Side-chain requirements of a minibinder for tubulin-specific chaperone A

A helical surface crowded with charges poses a difficult chemical problem. Its polar groups are already well served by water, so a binder that covers them must supply replacement partners while fitting against the nonpolar patches between them. Tubulin-specific chaperone A from Trebouxiaceae presents such a surface, with arginines, lysines and acidic residues interspersed among a few hydrophobic side chains. All structures discussed here are computed models, and all binding outcomes are predictions drawn from them rather than measurements.

Target sequence: MADQEIRQVKIKTGSVRRLAKELALYEKEREAEQAKVDRLKADGAEIHDLKHAENVLAEASMMIPDTRQRLQAALGDLKYLVAEVEDNPDVIASEEFAAAKAIIAEMEPLFQ

Starting binder sequence: SLKVLEEERDRIAGIIKFLEPVKADVENAAEEHGFDPHLTRAADALADILISLSRIEAILDRAIKRLRAAQQ

This is the structural model for those sequences.
């Protein structure tokens, strides 16, 4: 009963947290590869070096839209679950519920 | 019978306990490999499986309680 609901809250909170880390990593990688491409252009680099760097940038960029969509979906799922269990005193007293509320508050501004 | 339902509920709880470390291992591997897309999708699928199993366990708990009360 409460144990199963608390487990579900914990699992969905973890999914949101993992996707947030994943998205942040991909964004950092894209920023680094963009800066490299910009530098090679400014330096007048050979066409093969520039083309290689642009391919790496494109690869790094491909993951962001899908990951952002998956994070948005996971956040929605967590919000729905929190609403479904928030009338259970045993669940709302749990650390898992508090963590879920915290990650929702942290992530929700990203999707306004 | 009620005893059979309790046994099946316990089997579901056992499957959950077995899969929890599998999910954790896949999650750790995903992070170690730069969130490889296949590993992250496998971790997502394992999370969905554990959610479904937890819901089955809860439904069986509710059914067992209702049937036990009806026998009294």
């Amino acid at each position: 009963m409460a144990d199963q609901e608390i487990r579900q809250v914990k699992i969905k909170t973890g999914s949101v947290r993992r996707l947030a880390k994943e998205l942040a990593l991909y964004e950092k990688e894209r920023e680094a590869e963009q800066a490299k491409v910009d530098r090679l252009k400014a330096d007048g680099a050979e066409i093969h070096d520039l083309k290689h760097a642009e391919n790496v940038l494109a690869e790094a960029s491909m993951m962001i839209p899908d990951t952002r969509q998956r994070l948005q979906a996971a956040l929605g799922d967590l919000k729905y679950l929190v609403a479904e269990v928030e009338d259970n005193p045993d669940v709302i007293a749990s650390e898992e519920f508090a963590a879920a509320k915290a990650i929702i508050a942290e992530m929700e501004p990203l999707f306004q | 019978s009620l005893k059979v339902l309790e046994e099946e509920r316990d089997r579901i709880a056992g499957i959950i306990k077995f899969l929890e470390p599998v999910k954790a291992d896949v999650e750790n591997a995903a992070e170690e490999h730069g969130f490889d897309p296949h590993l992250t999708r496998a971790a997502d699928a394992l999370a969905d499986i554990l959610i479904s199993l937890s819901r089955i366990e809860a439904i069986l708990d509710r059914a067992i309680k209702r049937l036990r009360a009806a026998q009294q």

The binder is a 72-residue miniprotein with two helices joined by a loop. Its first helix forms salt bridges with target Arg7, Arg18 and Lys21, its loop lies near target Leu25 and Tyr26, and its second helix runs from target Met63 to Gln4. Each candidate is built from, and compared with, the best design so far, called the template. All substitutions are in the binder.

1. The first candidate combines A43V and A47F in the second helix, where Ala43 grazes target Arg18 and Ala47 grazes target Ile11 and Ser15. With these substitutions, the binder may well bind much less avidly, according to the prediction. No reliable pose emerges. Light contact need not mean spare room, and the phenyl ring may crowd the target helix, although its effect cannot be separated from that of the valine.

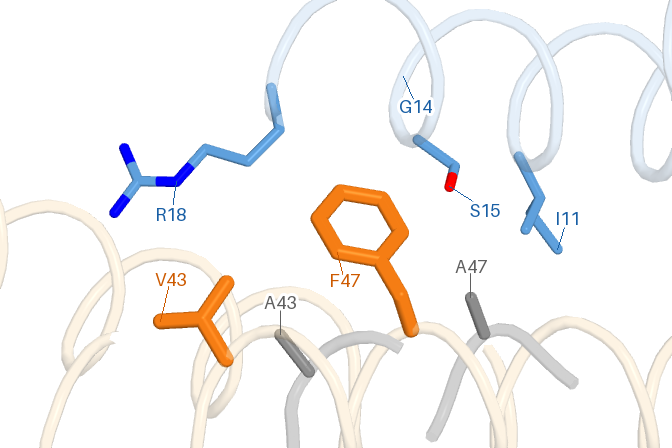
A47F and A43V beside target Ile11, Gly14, Ser15 and Arg18, with old side chains in gray, new ones in orange and target residues in blue. These views use one predicted model apiece and draw its polar contacts as dashes; the text counts only contacts that most of the models share.

2. E31R reverses the charge of Glu31, a first-helix residue that forms a salt bridge with target Lys21. In silico, affinity declines steeply relative to the template, and the binder cannot be placed with confidence. Because this substitution stands alone, the loss belongs to position 31. The likely cause is that an attractive pair becomes two neighbouring positive charges.

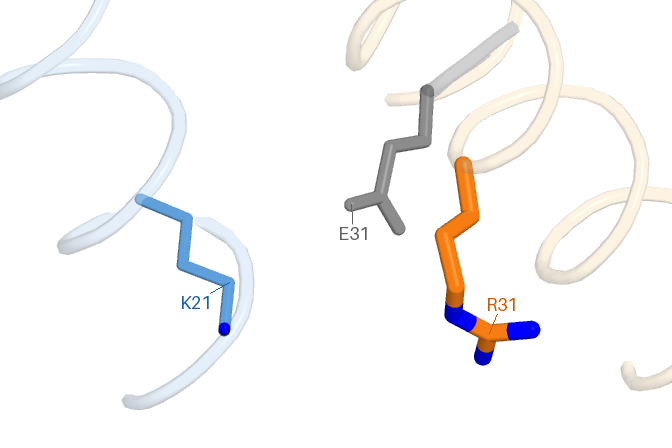
E31R beside target Lys21.

3. F35A in the loop is paired with A43L. Phe35 rests against target Lys21, Glu22, Leu25 and Tyr26 and makes a backbone hydrogen bond to Tyr26, while Ala43 only brushes Arg18. Carrying both, the binder is predicted to bind much like the template, which is retained. Ala35 keeps the hydrogen bond and contact with Glu22 and Tyr26, and Leu43 settles against Arg18, but binder Glu27 loses its salt bridge to that arginine. Gains and losses may cancel. Position 43 can evidently accept a larger residue in this setting.

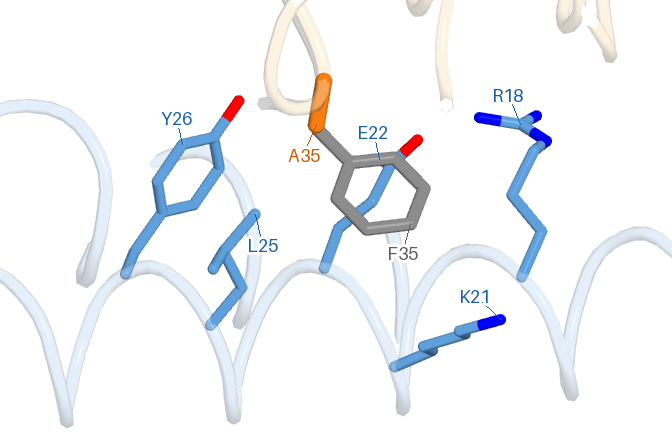
F35A among target Arg18, Lys21, Glu22, Leu25 and Tyr26.

4. E31I replaces the partner of target Lys21, and D61E lengthens Asp61, which hydrogen-bonds to target Gln4 from the second helix. If we introduce both, the models show far looser binding, with no dependable pose. Isoleucine cannot form the salt bridge, so the result agrees with a need for an acid at position 31, though the longer side chain at 61 may also contribute.

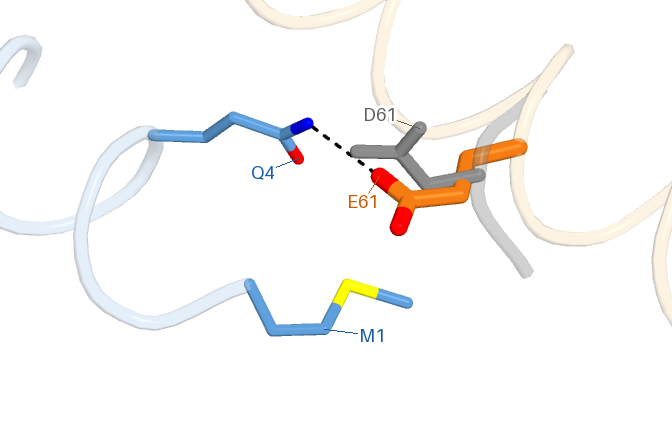
D61E near target Met1 and Gln4.

5. E20D and I51V each shorten a side chain by one carbon. Glu20, in the first helix, pairs with target Arg7, and Ile51, in the second, lies against target Gln8, Ile11 and Lys12. The computed verdict on affinity is essentially no change, and neither substitution is kept. Asp20 makes no persistent contact, presumably for lack of reach, while Val51 retains the neighbours of the isoleucine. Binder Asp48 gains a salt bridge to target Lys12 and binder Arg55 leans against Gln8, which may offset the lost pair.

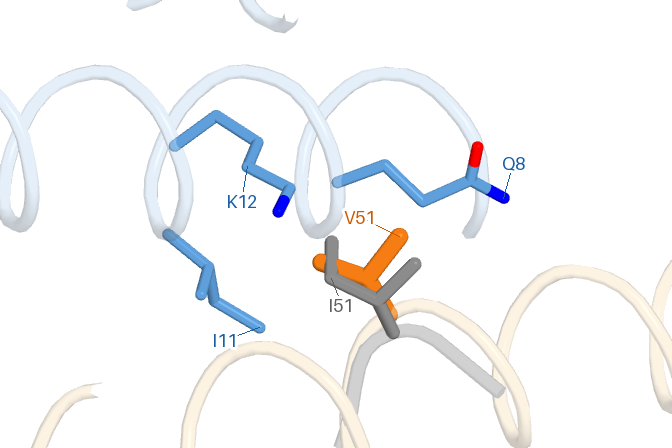
I51V against target Gln8, Ile11 and Lys12.

6. R41W is combined with I51L. Arg41, in the second helix, forms a salt bridge with target Asp66 but sits close to the like charge of Arg70, and Ile51 covers the patch around target Ile11. With this pair, the binder is expected to bind far less avidly, and no convincing complex is obtained. The indole may be too broad for its site, or leucine may fit poorly where the β-branched isoleucine and valine both serve.

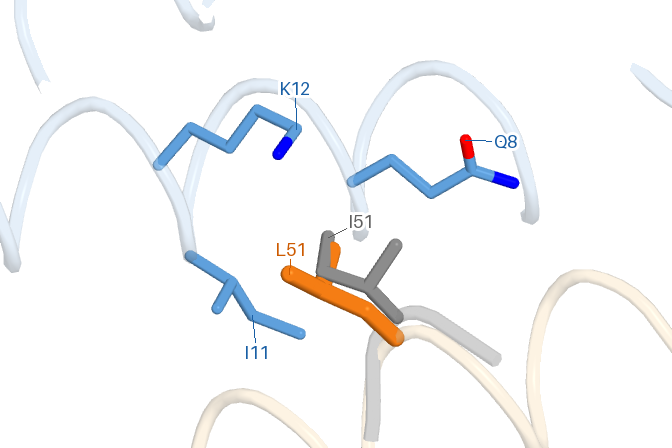
I51L beside target Gln8, Ile11 and Lys12.

7. R41Y alters the same arginine, between target Asp66 and Arg70, while A58M extends Ala58, which touches target Gln4 from the second helix. In silico, affinity improves, and this candidate becomes the template. Tyr41 hydrogen-bonds to Asp66 and lies against Arg70, and Met58 contacts Glu5 as well as Gln4, although binder Ser54 loses a hydrogen bond to Arg7. Tyrosine plausibly suits this mixed-charge site because it satisfies the acid without repelling the arginine. The credit cannot, however, be divided between the substitutions.

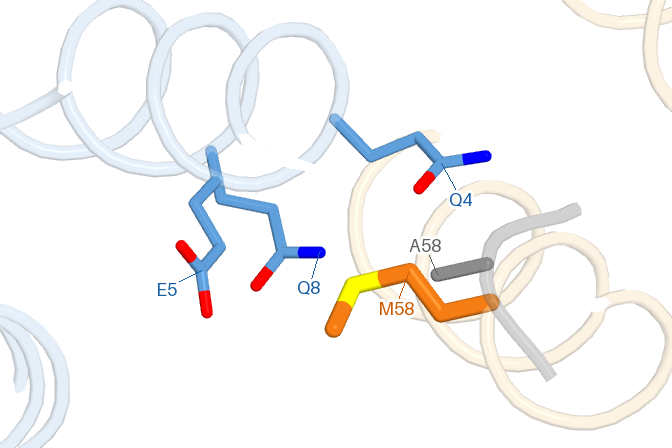
A58M near target Gln4, Glu5 and Gln8.

8. E20R reverses the charge facing target Arg7, and M58F puts a ring in place of the methionine that contacts Gln4 and Glu5. Carrying these, the binder is predicted to bind much worse than the template, and its position becomes uncertain. Since the Arg7 salt bridge was lost without evident cost in candidate 5, repulsion between arginines or crowding by the rigid ring is a likelier explanation than the missing bridge alone.

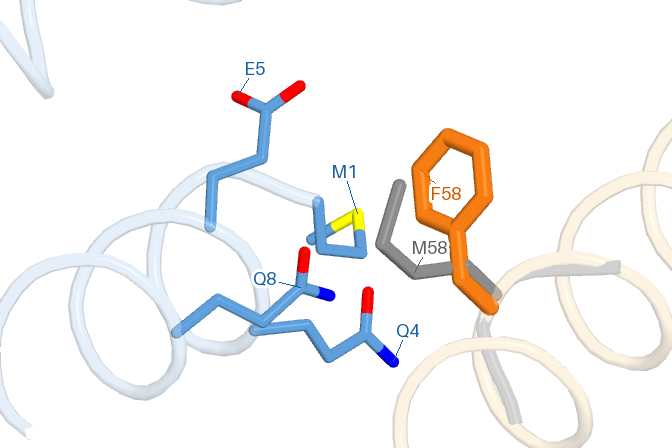
M58F, laid onto the earlier design's pose, near target Met1, Gln4, Glu5 and Gln8.

9. T40S removes a methyl group from Thr40, which lies early in the second helix, touches target Glu22 and hydrogen-bonds to Arg70. If we introduce it, we see tighter predicted binding, and the template now carries Ser40. The serine hydrogen-bonds to target Arg18, Glu22 and Arg70, with a further backbone bond to Arg70, while binder Glu27 gives up its salt bridge to Arg18. Losing the methyl probably lets the hydroxyl sit more favourably within this charged cluster.

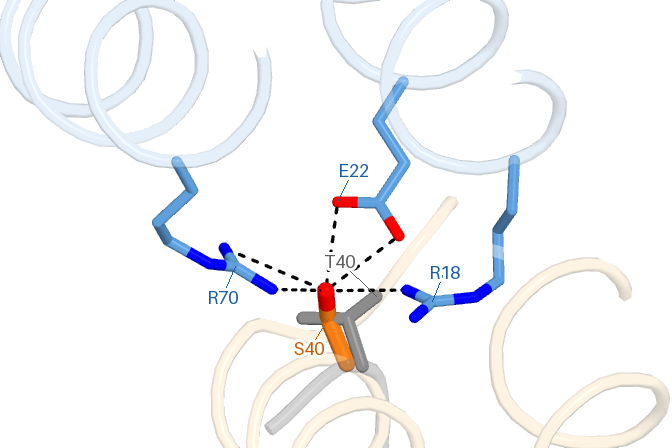
T40S among target Arg18, Glu22 and Arg70.

10. S40P replaces that serine, with its hydrogen bonds to target Arg18, Glu22 and Arg70. The computed affinity falls sharply, and no trustworthy pose remains. Proline has no hydroxyl to offer the cluster, and its ring constrains the backbone and may distort the start of the helix. Either effect could explain the loss.

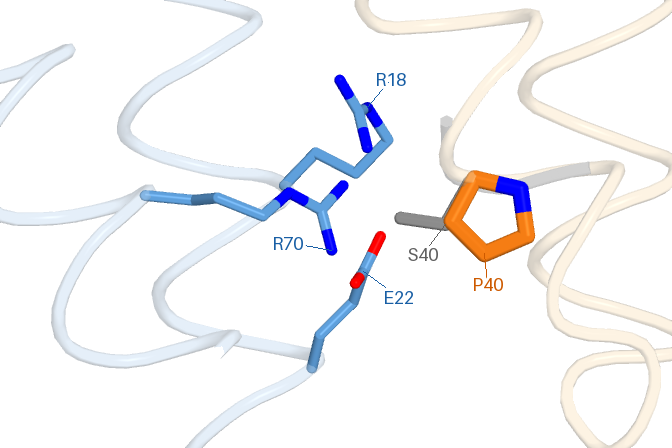
S40P, laid onto the earlier design's pose, among target Arg18, Glu22 and Arg70.

11. S40W changes the same hydrogen-bonding residue, and E57N replaces Glu57, which touches target Gln4 and pairs with Arg7 from the second helix. With both, the models suggest much less avid binding and yield no settled complex. Tryptophan is probably too large for a site that prefers serine to threonine, but asparagine also removes a negative charge opposite Arg7, so the causes are confounded.

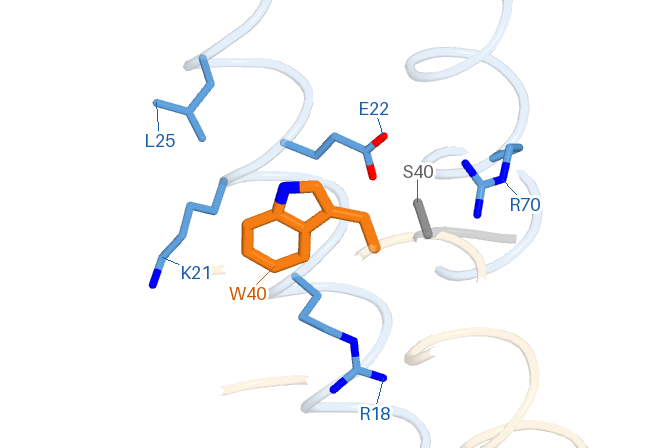
S40W beside target Arg18, Lys21, Glu22, Leu25 and Arg70.

12. F35K and S54K introduce two lysines. Phe35 contacts target Lys21, Glu22 and Leu25 and bonds through its backbone to Tyr26, while Ser54, in the second helix, hydrogen-bonds to Gln8 and the backbone of Gln4. In silico, affinity drops far below that of the template, with no credible pose. Since alanine was tolerated at 35, loss of the ring seems an insufficient explanation. Positive charge near target Lys21 or Arg7, or a long chain in the close-fitting serine site, is more plausible.

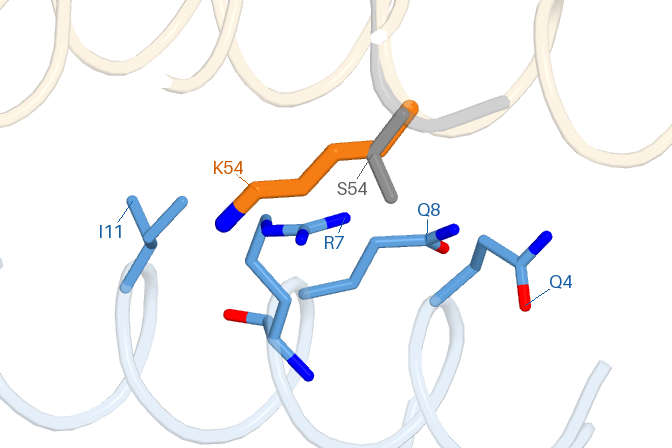
S54K, laid onto the earlier design's pose, near target Gln4, Arg7, Gln8 and Ile11.

13. G34P and D36E both lie in the loop, where Gly34 skims target Leu25 and Tyr26 and Asp36 has no lasting contact. Carrying them, the binder is predicted to bind better, and both enter the template. Pro34 rests on Leu25 and makes a backbone hydrogen bond to Tyr26. Binder Phe35 loses its own such bond and shifts from Lys21 and Glu22 toward Tyr26 and Glu29. Proline may stiffen the loop while adding nonpolar contact, although an indirect role for Glu36, which stays clear of the target, cannot be excluded.

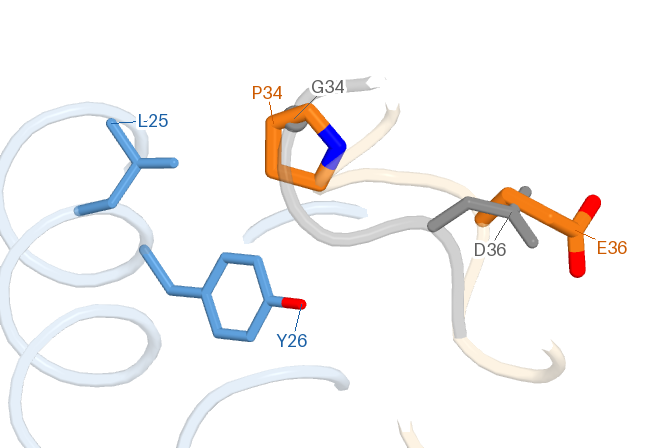
G34P and D36E near target Leu25 and Tyr26.

14. I51V trims the residue facing target Gln8, Ile11 and Lys12, and M58G removes a side chain that now contacts Met1, Gln4 and Glu5. If we introduce both, modelled binding holds about steady, and the template stands. Val51 loses touch with Lys12, and Gly58 only skirts Met1 and Gln4. Binder Ser54 exchanges its hydrogen bonds to Gln4 and Gln8 for one to Arg7, and Phe35 gains contact with target Ala60. The methionine thus seems dispensable here, hinting that Tyr41 mattered more in candidate 7.

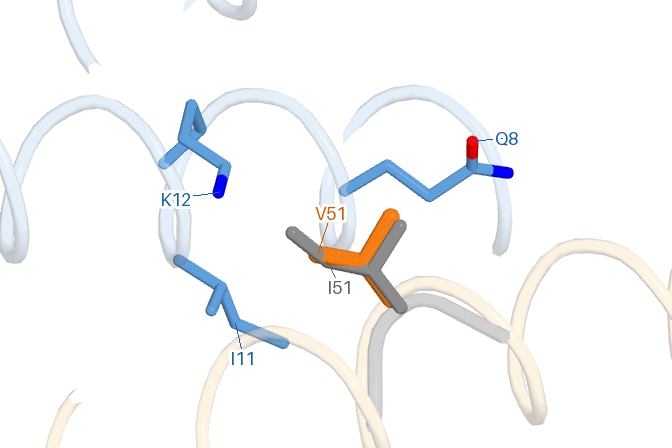
I51V beside target Gln8, Ile11 and Lys12.

15. S1G changes the binder's amino terminus and I59D its second helix, and neither original residue has a steady contact with the target. The computed affinity rises, so both are carried forward. The new residues also make no persistent contact, and the contacts therefore do not explain the gain.

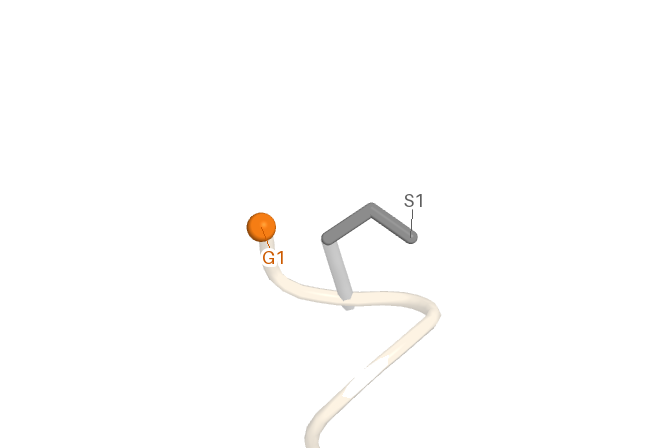
S1G, with no target residue close enough to be drawn.

16. I51V is now made alone, again shortening the side chain against target Gln8, Ile11 and Lys12. With it, the binder is expected to bind about as before, and Ile51 stays. Valine keeps Gln8 and Ile11 but not Lys12, suggesting that the extra reach of isoleucine contributes little.

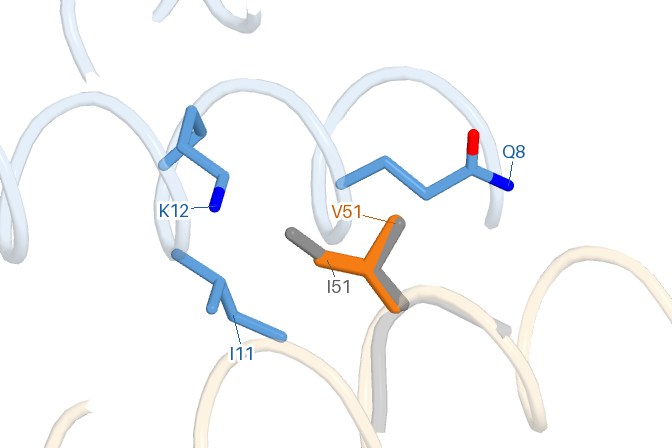
I51V against target Gln8, Ile11 and Lys12.

The best design overall is candidate 15, which carries S1G, G34P, D36E, T40S, R41Y, A58M and I59D. It is predicted to bind far better than the starting design, and its interface is modelled with confidence.

Final binder sequence: GLKVLEEERDRIAGIIKFLEPVKADVENAAEEHPFEPHLSYAADALADILISLSRIEMDLDRAIKRLRAAQQ

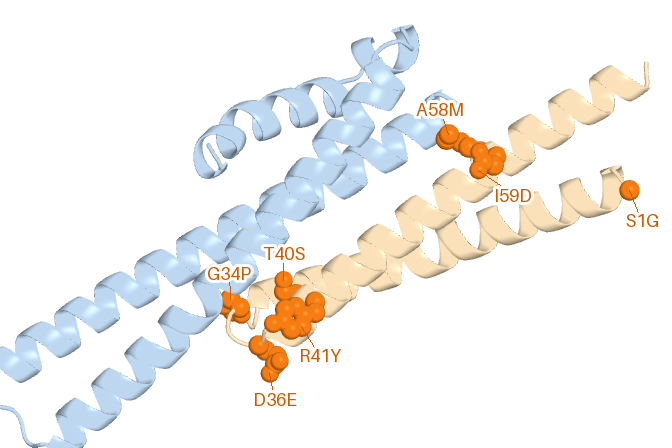
The whole final complex, with the target in pale blue, the binder in pale orange and side chains that differ from the start as orange spheres.

Against this target, the predictions favour acidic binder residues opposite its basic ones. The evidence is clearest for Glu31 facing target Lys21, and the final model also pairs Glu20 and Glu57 with Arg7, Asp44 with Arg18 and Arg70, and Asp48 with Lys12. Binder Arg55 and Arg62, conversely, meet target Glu84 and Glu5. The target's Arg18, Glu22 and Arg70 cluster is best served by a small hydroxyl residue at position 40, and tyrosine at 41 appears to suit Asp66 and Arg70. Nonpolar contact comes from Pro34 and Phe35 near target Leu25 and Tyr26, and from isoleucine or valine at 51 against Ile11, whereas position 58 accepts methionine or glycine.

The predictions disfavour arginine at 31 and proline at 40 most directly. On the weaker evidence of paired substitutions, they also argue against removing the acids at 31 and 57, adding positive charge at 20, 35 or 54, and placing phenylalanine at 47 or 58 or tryptophan at 40 or 41.